# Designing a minibinder for bacterial thymidylate synthase

Target, bacterial thymidylate synthase: MEISNELNVGSREQLRAWLSENHDSCDEVWIVCCRSDRVHTCGLPYLDVVYEALCFGWIDSTCKRVGDKMLQRLTPRKKGSNWTELNKARFRYLEREGTMTDAGRAVFPYLLETEFTIDDIIVEELRKHPVAMDNFSRFPELYKRVKIGNIQMKRNNSDLYRRRLDKFIRFTCRNKMYGEWNDNGRLSQIYENK

Starting minibinder: SELEKMLKGLKGVSDELAKKIIEVLKQILKHAETPEVFDYMLDLQQLLEKAQKETGVDFVKVVLQALQQLDVDEYVVKKMIKVLKNR

Backbone model:
Amino acid sequence: MEISNELNVGSREQLRAWLSENHDSCDEVWIVCCRSDRVHTCGLPYLDVVYEALCFGWIDSTCKRVGDKMLQRLTPRKKGSNWTELNKARFRYLEREGTMTDAGRAVFPYLLETEFTIDDIIVEELRKHPVAMDNFSRFPELYKRVKIGNIQMKRNNSDLYRRRLDKFIRFTCRNKMYGEWNDNGRLSQIYENK
Amino acid sequence: SELEKMLKGLKGVSDELAKKIIEVLKQILKHAETPEVFDYMLDLQQLLEKAQKETGVDFVKVVLQALQQLDVDEYVVKKMIKVLKNR
Repeated sequence: MEISNELNVGSREQLRAWLSENHDSCDEVWIVCCRSDRVHTCGLPYLDVVYEALCFGWIDSTCKRVGDKMLQRLTPRKKGSNWTELNKARFRYLEREGTMTDAGRAVFPYLLETEFTIDDIIVEELRKHPVAMDNFSRFPELYKRVKIGNIQMKRNNSDLYRRRLDKFIRFTCRNKMYGEWNDNGRLSQIYENK
Repeated sequence: SELEKMLKGLKGVSDELAKKIIEVLKQILKHAETPEVFDYMLDLQQLLEKAQKETGVDFVKVVLQALQQLDVDEYVVKKMIKVLKNR
């Protein structure tokens, strides 16, 4: 894939300005982004790039290494694409922060704002393990939504659905949370009015 | 190891290149919850491109299947799909 439309900006605000001006007329941009400690970094923190993209109905896609830079591709979110529970939480955070725009709202799946529901199969597996059920009741709501959402996105792949469910049950029995679910604490207050 | 066993589908890949692919996959498993995983994902992309040039075979599907069987975190798998399928 050839890199076109490369953008190296010094701040989140400069990225936002570019997206404000270009989100409805461009099909992509490649943003210079912070890389791991293995390689010199310049550019923006990855989560800042993801958050500004969401504000304008855009999403992170692939990335590429060019010399000592990591380039993160941003593209418009396709109409009707599936939203992860993590991205829904990011959207809600950006609304509360006051930084979401009408461009981002236009692609949010408001018709899927139905109550978050858990597949009966998952509830049944939790009930087979009383320790897991007890631990589950005390996990943050966001964590449960993100992990269960990732299981339920695989309803059409029963092998992968079961593998993710088994992992979730295994960690829940051990009273341990795993993986990425709150963007290093940025989303810690989402769903936490209990 | 189970990773090496599962990657016997790298038919035609030189032993040296197969070892490099396996080592990078081990690093992805070890660093799945850190920013370092992105660099290892890009390393993997380059190695699979080399394997495809040397053999004529696209190994992306085999590698993604192996990662899913090794219980790799869902966020990492999603990012890997984006990286590996947009070469």

All structures and binding outcomes here are computed predictions, not measurements.

## Helix 5 and the loop before it

Is K82→E a gain-of-affinity substitution? No, predicted affinity falls sharply against the parent, the best design so far, which stays in place until a variant beats it. K82, in binder helix 5, forms a salt bridge with target D60 and touches S61 and T62. Glutamate probably repels D60, and the variant has no reliable bound structure.

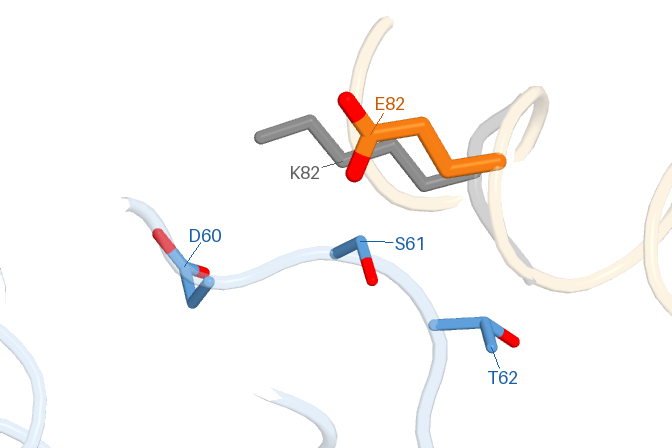
K82→E by target D60, S61 and T62, with the old side chain gray, the new one orange and target residues blue. Dashes in these pictures mark polar contacts in a single prediction; the text goes by what most predictions agree on, which may be fewer bonds.

How does Q46→M + E74→R change binding? It severely erodes predicted binding, leaving the placement uncertain. Binder Q46, in helix 3, only grazes target R65, but E74, in helix 5, pairs with target K147 and lies against R164. Arginine among those positive charges is the likelier culprit, though neither substitution is tested alone.

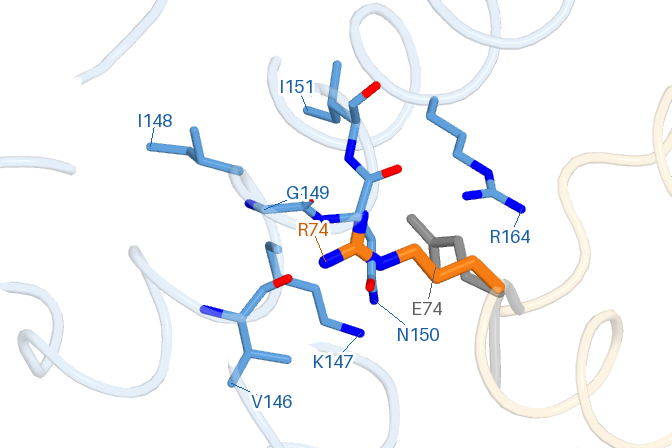
E74→R laid onto the parent's pose, near target K147, N150 and R164.

Is D71→G worth synthesizing for tighter binding? No, it is predicted to bind far worse, with no dependable pose. The binder's loop residue D71 meets target K167 and forms a salt bridge with R170. Glycine removes the charge facing this basic patch and may also loosen the loop.

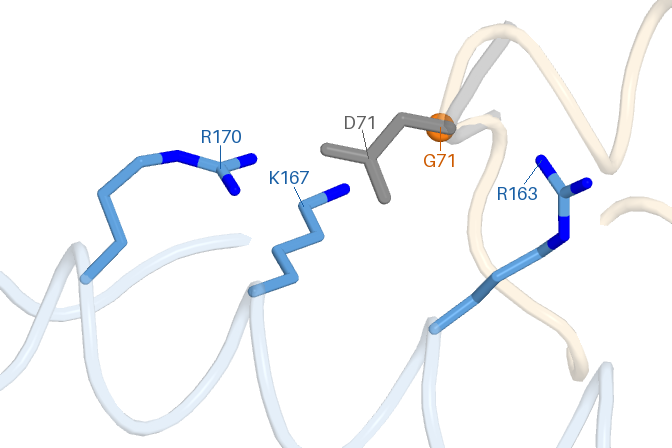
D71→G laid onto the parent's pose, near target R163, K167 and R170.

## Helix 3 and its surroundings

Relative to the parent, would D43→E + E74→W raise or lower binding? Lower it greatly, by prediction, and no convincing complex forms. D43, in binder helix 3, pairs with target R38 and R65. Glutamate keeps that charge at a longer reach, whereas tryptophan at 74 trades the partner of target K147 for a bulky ring. Either could be responsible.

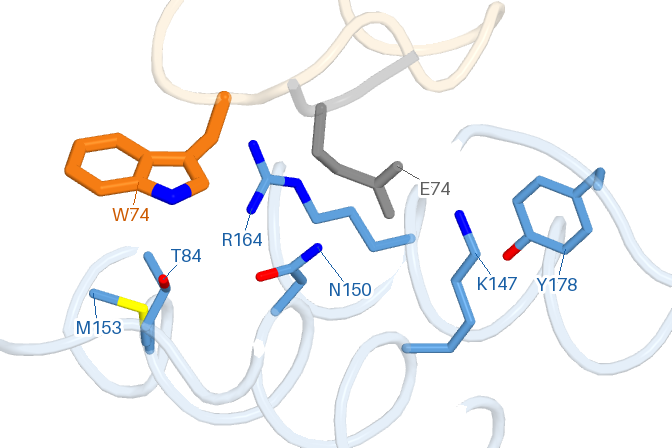
E74→W near target K147, N150, M153 and R164.

Is E33→K + L42→H worth trying? Probably not; binding is predicted to fall steeply, and the pose becomes unreliable. The binder's loop residue E33 hydrogen-bonds to the backbone of target G179, while L42, in helix 3, rests on target C63, K64 and R65. Charge reversal at 33 or a polar ring at 42 could each disturb the fit.

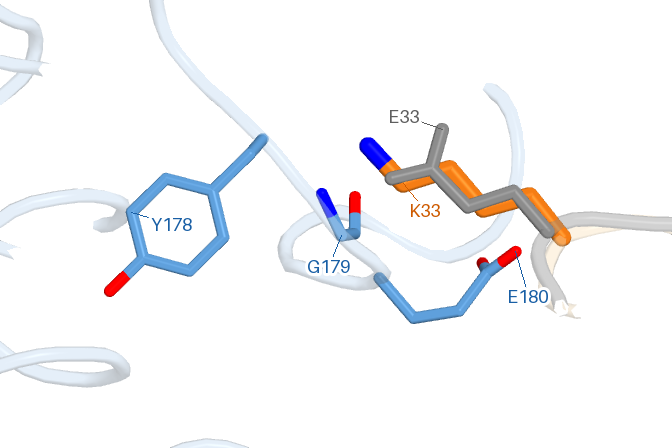
E33→K laid onto the parent's pose, near target Y178, G179 and E180.

Is E33→H harmful or helpful to the complex? Neither; it is predicted to be roughly neutral, and the parent stays. Histidine gives up the hydrogen bond to target G179 and leans on E180 instead, suggesting that neither the bond nor the negative charge is essential.

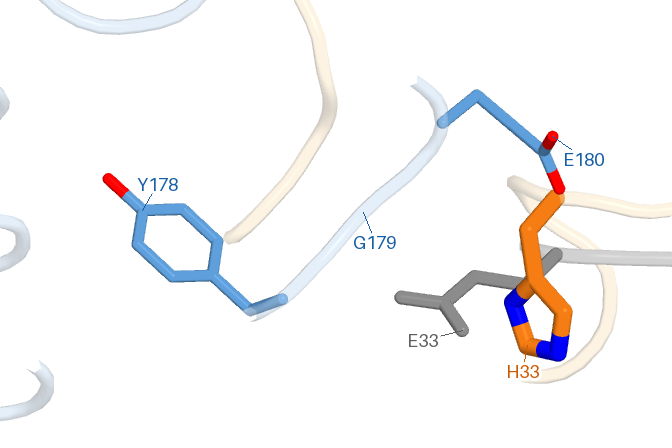
E33→H beside target Y178, G179 and E180.

Does E33→D + D73→T increase affinity? No, modelled affinity drops sharply, with no trustworthy pose. Binder D73, in the loop before helix 5, pairs with target K147, a salt bridge threonine cannot make. Since position 33 tolerates histidine, D73→T is the stronger suspect, although the shorter aspartate at 33 may contribute.

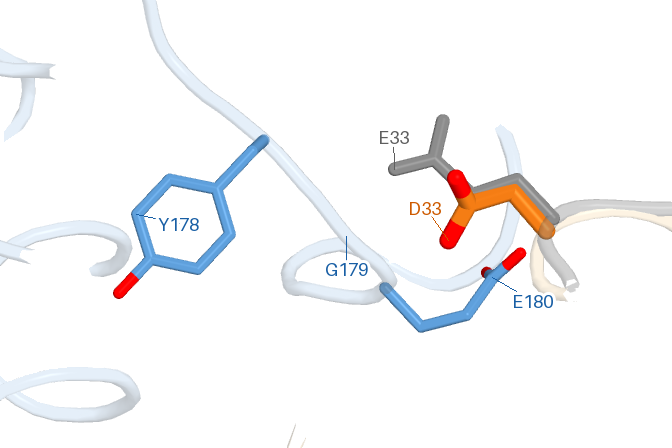
E33→D laid onto the parent's pose, near target Y178, G179 and E180.

What does L42→F + V77→I do to binding? It boosts predicted binding, and this variant becomes the parent. Binder F42 keeps leucine's contacts with target C63, K64 and R65 and also reaches M70, so the larger ring plausibly covers this strand surface better. Position 77, in helix 5, has no lasting target contact before or after, but an indirect contribution remains possible.

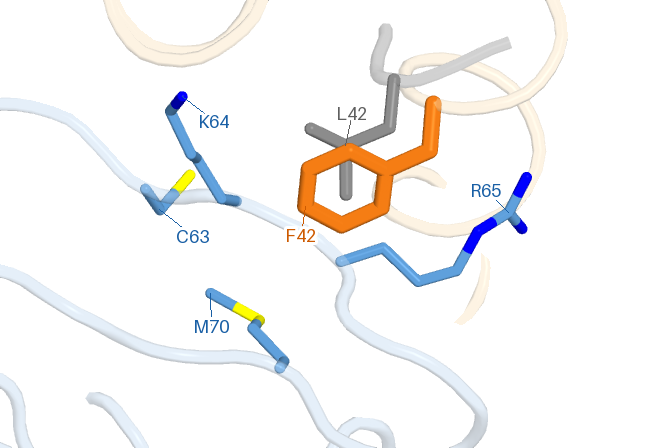
L42→F against target C63, K64, R65 and M70.

## Facing the target's arginines

Is Q68→E + N86→G worth making if the goal is tighter binding? Yes, a gain is predicted, and both substitutions carry forward. In binder helix 4, E68 still rests on target L160 and adds a salt bridge with R164, while binder E74 shifts its pairing from R164 to K147. Near the binder's C-terminus, glycine weakens the contact with target T62. The added acid is the more obvious explanation, but it is not isolated.

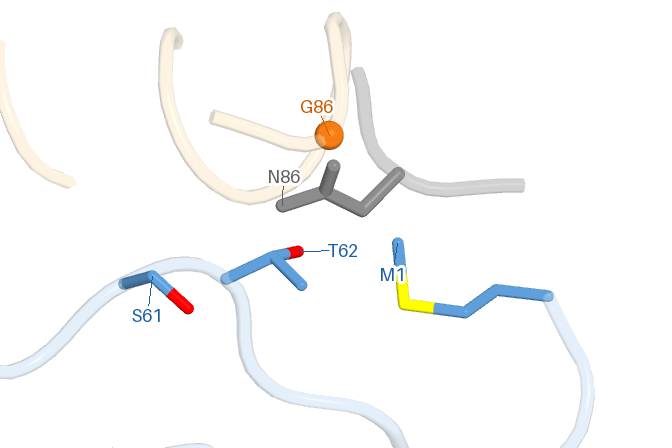
N86→G near target M1, S61 and T62.

Would Q46→E be expected to raise or lower binding? Raise it, most likely, making this the new parent. Glutamine at binder position 46 only brushes target R65, whereas the similarly sized glutamate forms a salt bridge with it. Matching the charge probably accounts for the gain.

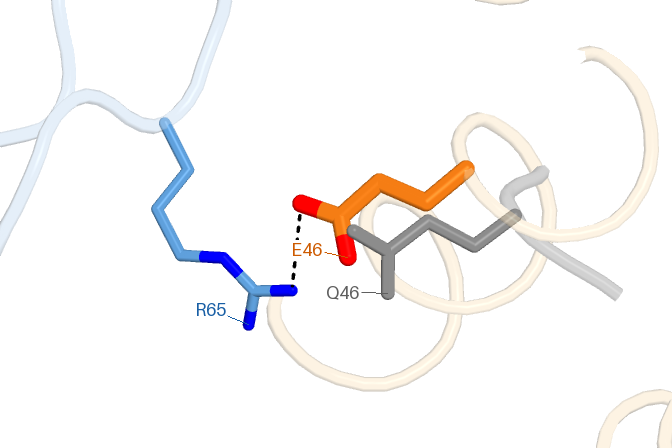
Q46→E beside target R65.

What about Q69→I + D71→Q? It is probably not worthwhile; binding is predicted to fall. In binder helix 4, isoleucine replaces a hydrogen bond to target R163 with simple packing. Binder Q71 hydrogen-bonds to target R163, K167 and R170, but loses aspartate's salt bridge with K167.

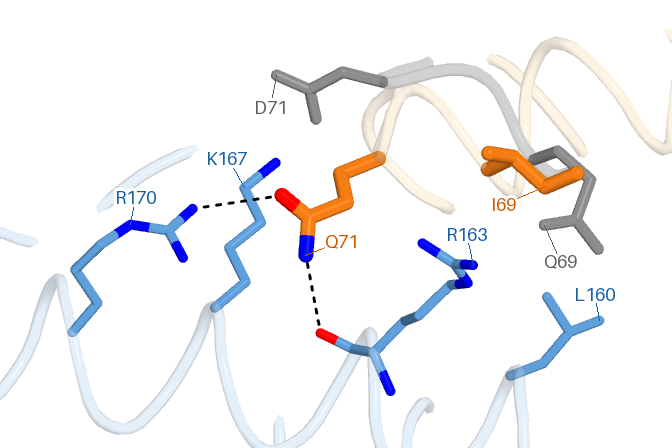
Q69→I + D71→Q near target L160, R163, K167 and R170.

Does D71→Q alone harm or help the complex? The prediction is harm, so it can lower binding without Q69→I. The same hydrogen bonds appear, and binder K79 again loses target D60 and Q72. Together with the glycine result, this suggests that the basic patch prefers a negative charge to neutral hydrogen bonding.

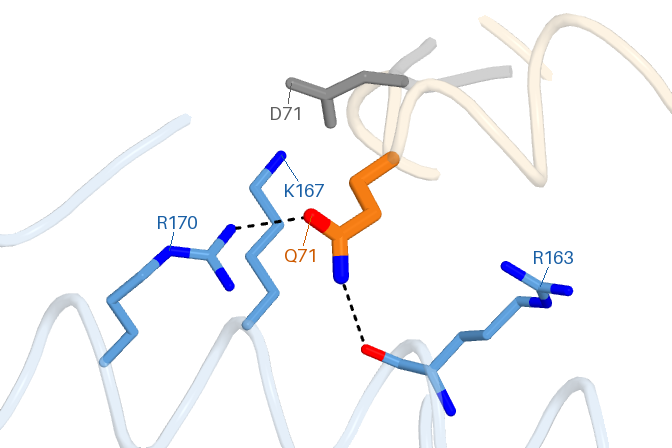
D71→Q near target R163, K167 and R170.

## Around the target's strands

Is K82→R a gain-of-affinity substitution? No, it reduces predicted affinity. Binder R82 keeps the salt bridge with target D60 and the contacts with S61 and T62. Elsewhere, binder D71 switches its salt bridge from target K167 to R170. These contacts do not clearly explain the loss.

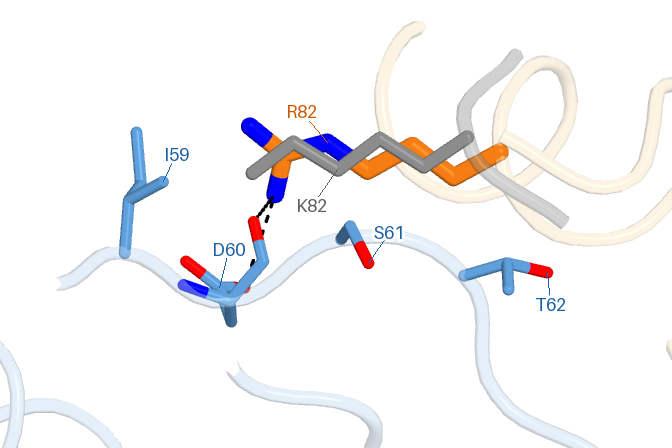
K82→R near target D60, S61 and T62.

How is binding affected by D71→Q + Y75→N? It weakens in the prediction. Binder position 71 again loses its salt bridge with target K167. In helix 5, Y75 lies against target L86 and E180; the smaller asparagine hydrogen-bonds to the E180 backbone but leaves L86. Because D71→Q is unfavorable by itself, the effect of Y75→N is unresolved.

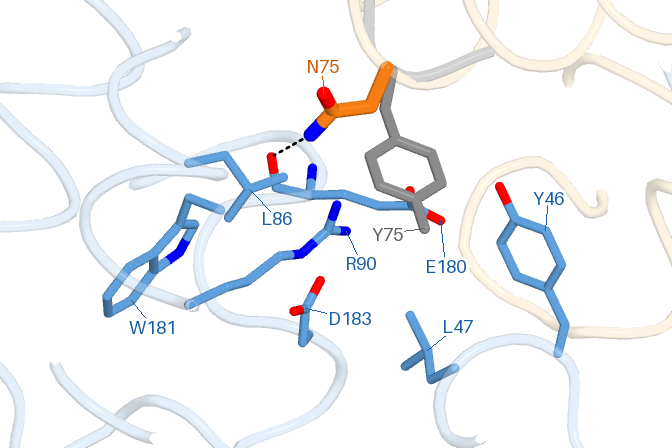
Y75→N near target L86, R90 and E180.

Is F38→M + Q69→I worth synthesizing? Probably not; predicted binding looks unchanged, so neither is kept. In binder helix 3, methionine touches target M70 as phenylalanine does, while I69 loses the hydrogen bond to target R163. Both positions seem tolerant, unless their effects cancel.

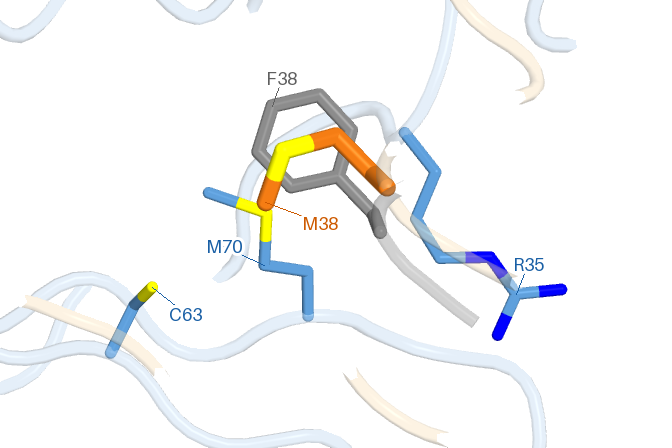
F38→M near target R35, C63 and M70.

## Helices 2 and 5

Would H31→N + I81→G raise or lower binding? Neither is expected, and the parent remains. These binder positions, in helices 2 and 5 respectively, make no persistent target contact before or after, which may explain the indifference.

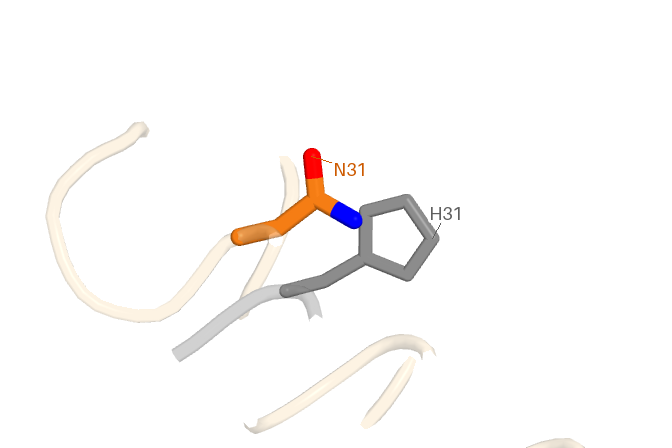
H31→N, with no target residue close enough to draw.

Is K79→S + G86→N worth a try? Probably not; the prediction is weaker binding. K79, in binder helix 5, forms a salt bridge with target D60 and hydrogen-bonds to S61 and Q72. The short serine reaches none of them, and the restored binder N86 only rests on target M1. Losing lysine is the likely cause, though the pair cannot prove it.

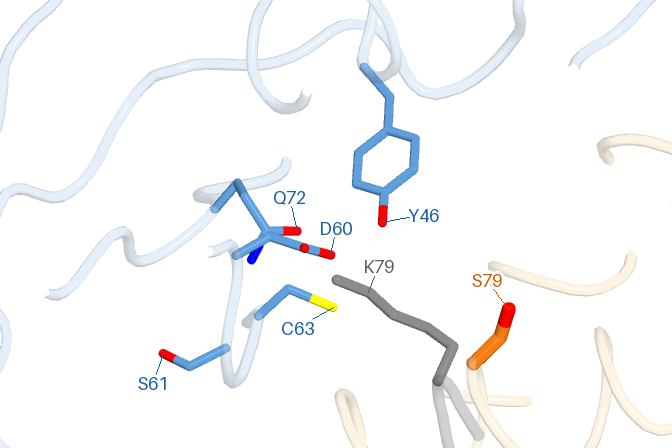
K79→S near target D60, S61 and Q72.

Is K78→E + K82→T harmful or helpful? Helpful, according to the prediction, and both are kept. In binder helix 5, E78 retains lysine's contact with target M153 and adds salt bridges with K154 and R164. T82 gives up target D60 but stays against S61, and binder V83 now touches target C63. The new charge pairs may drive the gain, but the credit cannot be divided. Position 82 evidently need not be positive in this setting.

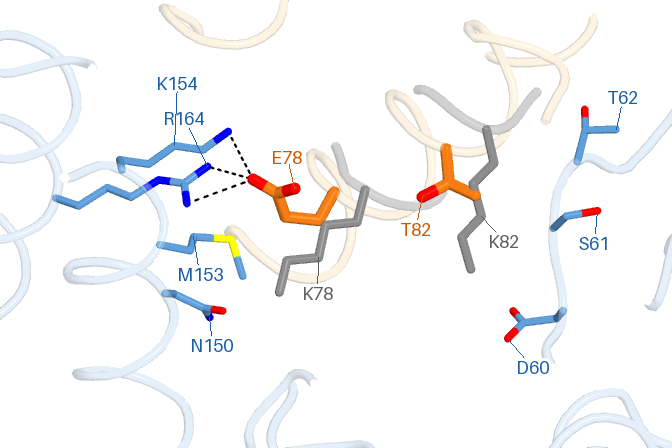
K78→E + K82→T near target D60, S61, M153, K154 and R164.

## What this target wants

The best design carries L42→F, Q46→E, Q68→E, V77→I, K78→E, K82→T and N86→G. It has a confidently modelled interface and is predicted to bind far better than the start.

Final minibinder: SELEKMLKGLKGVSDELAKKIIEVLKQILKHAETPEVFDYMFDLQELLEKAQKETGVDFVKVVLQALEQLDVDEYVIEKMITVLKGR

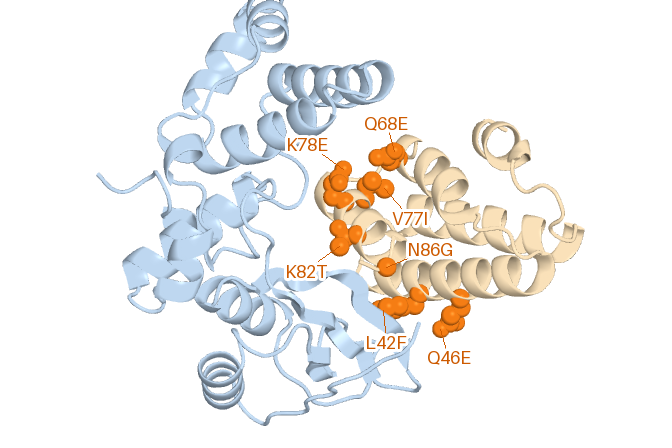
The final complex, with the target pale blue, the binder pale orange and side chains that differ from the start as orange spheres.

The predictions chiefly favor acidic binder side chains facing the target's lysines and arginines. Single substitutions support E46 opposite target R65 and D71 opposite K167. Paired substitutions and contacts suggest keeping binder D43 by target R65, D73 and E74 by K147, and E68 and E78 by K154 and R164.

Target D60 calls for the opposite charge, supplied by binder K79. Nearby, position 82 accepts lysine or, alongside E78, threonine. The predictions also favor a large hydrophobic residue such as phenylalanine at binder position 42, over target C63, K64, R65 and M70.

They argue against glutamate or arginine at binder position 82 and against removing the acid at 71. With less certainty, avoid losing the acids at 73 and 74, placing histidine at 42, or shortening K79.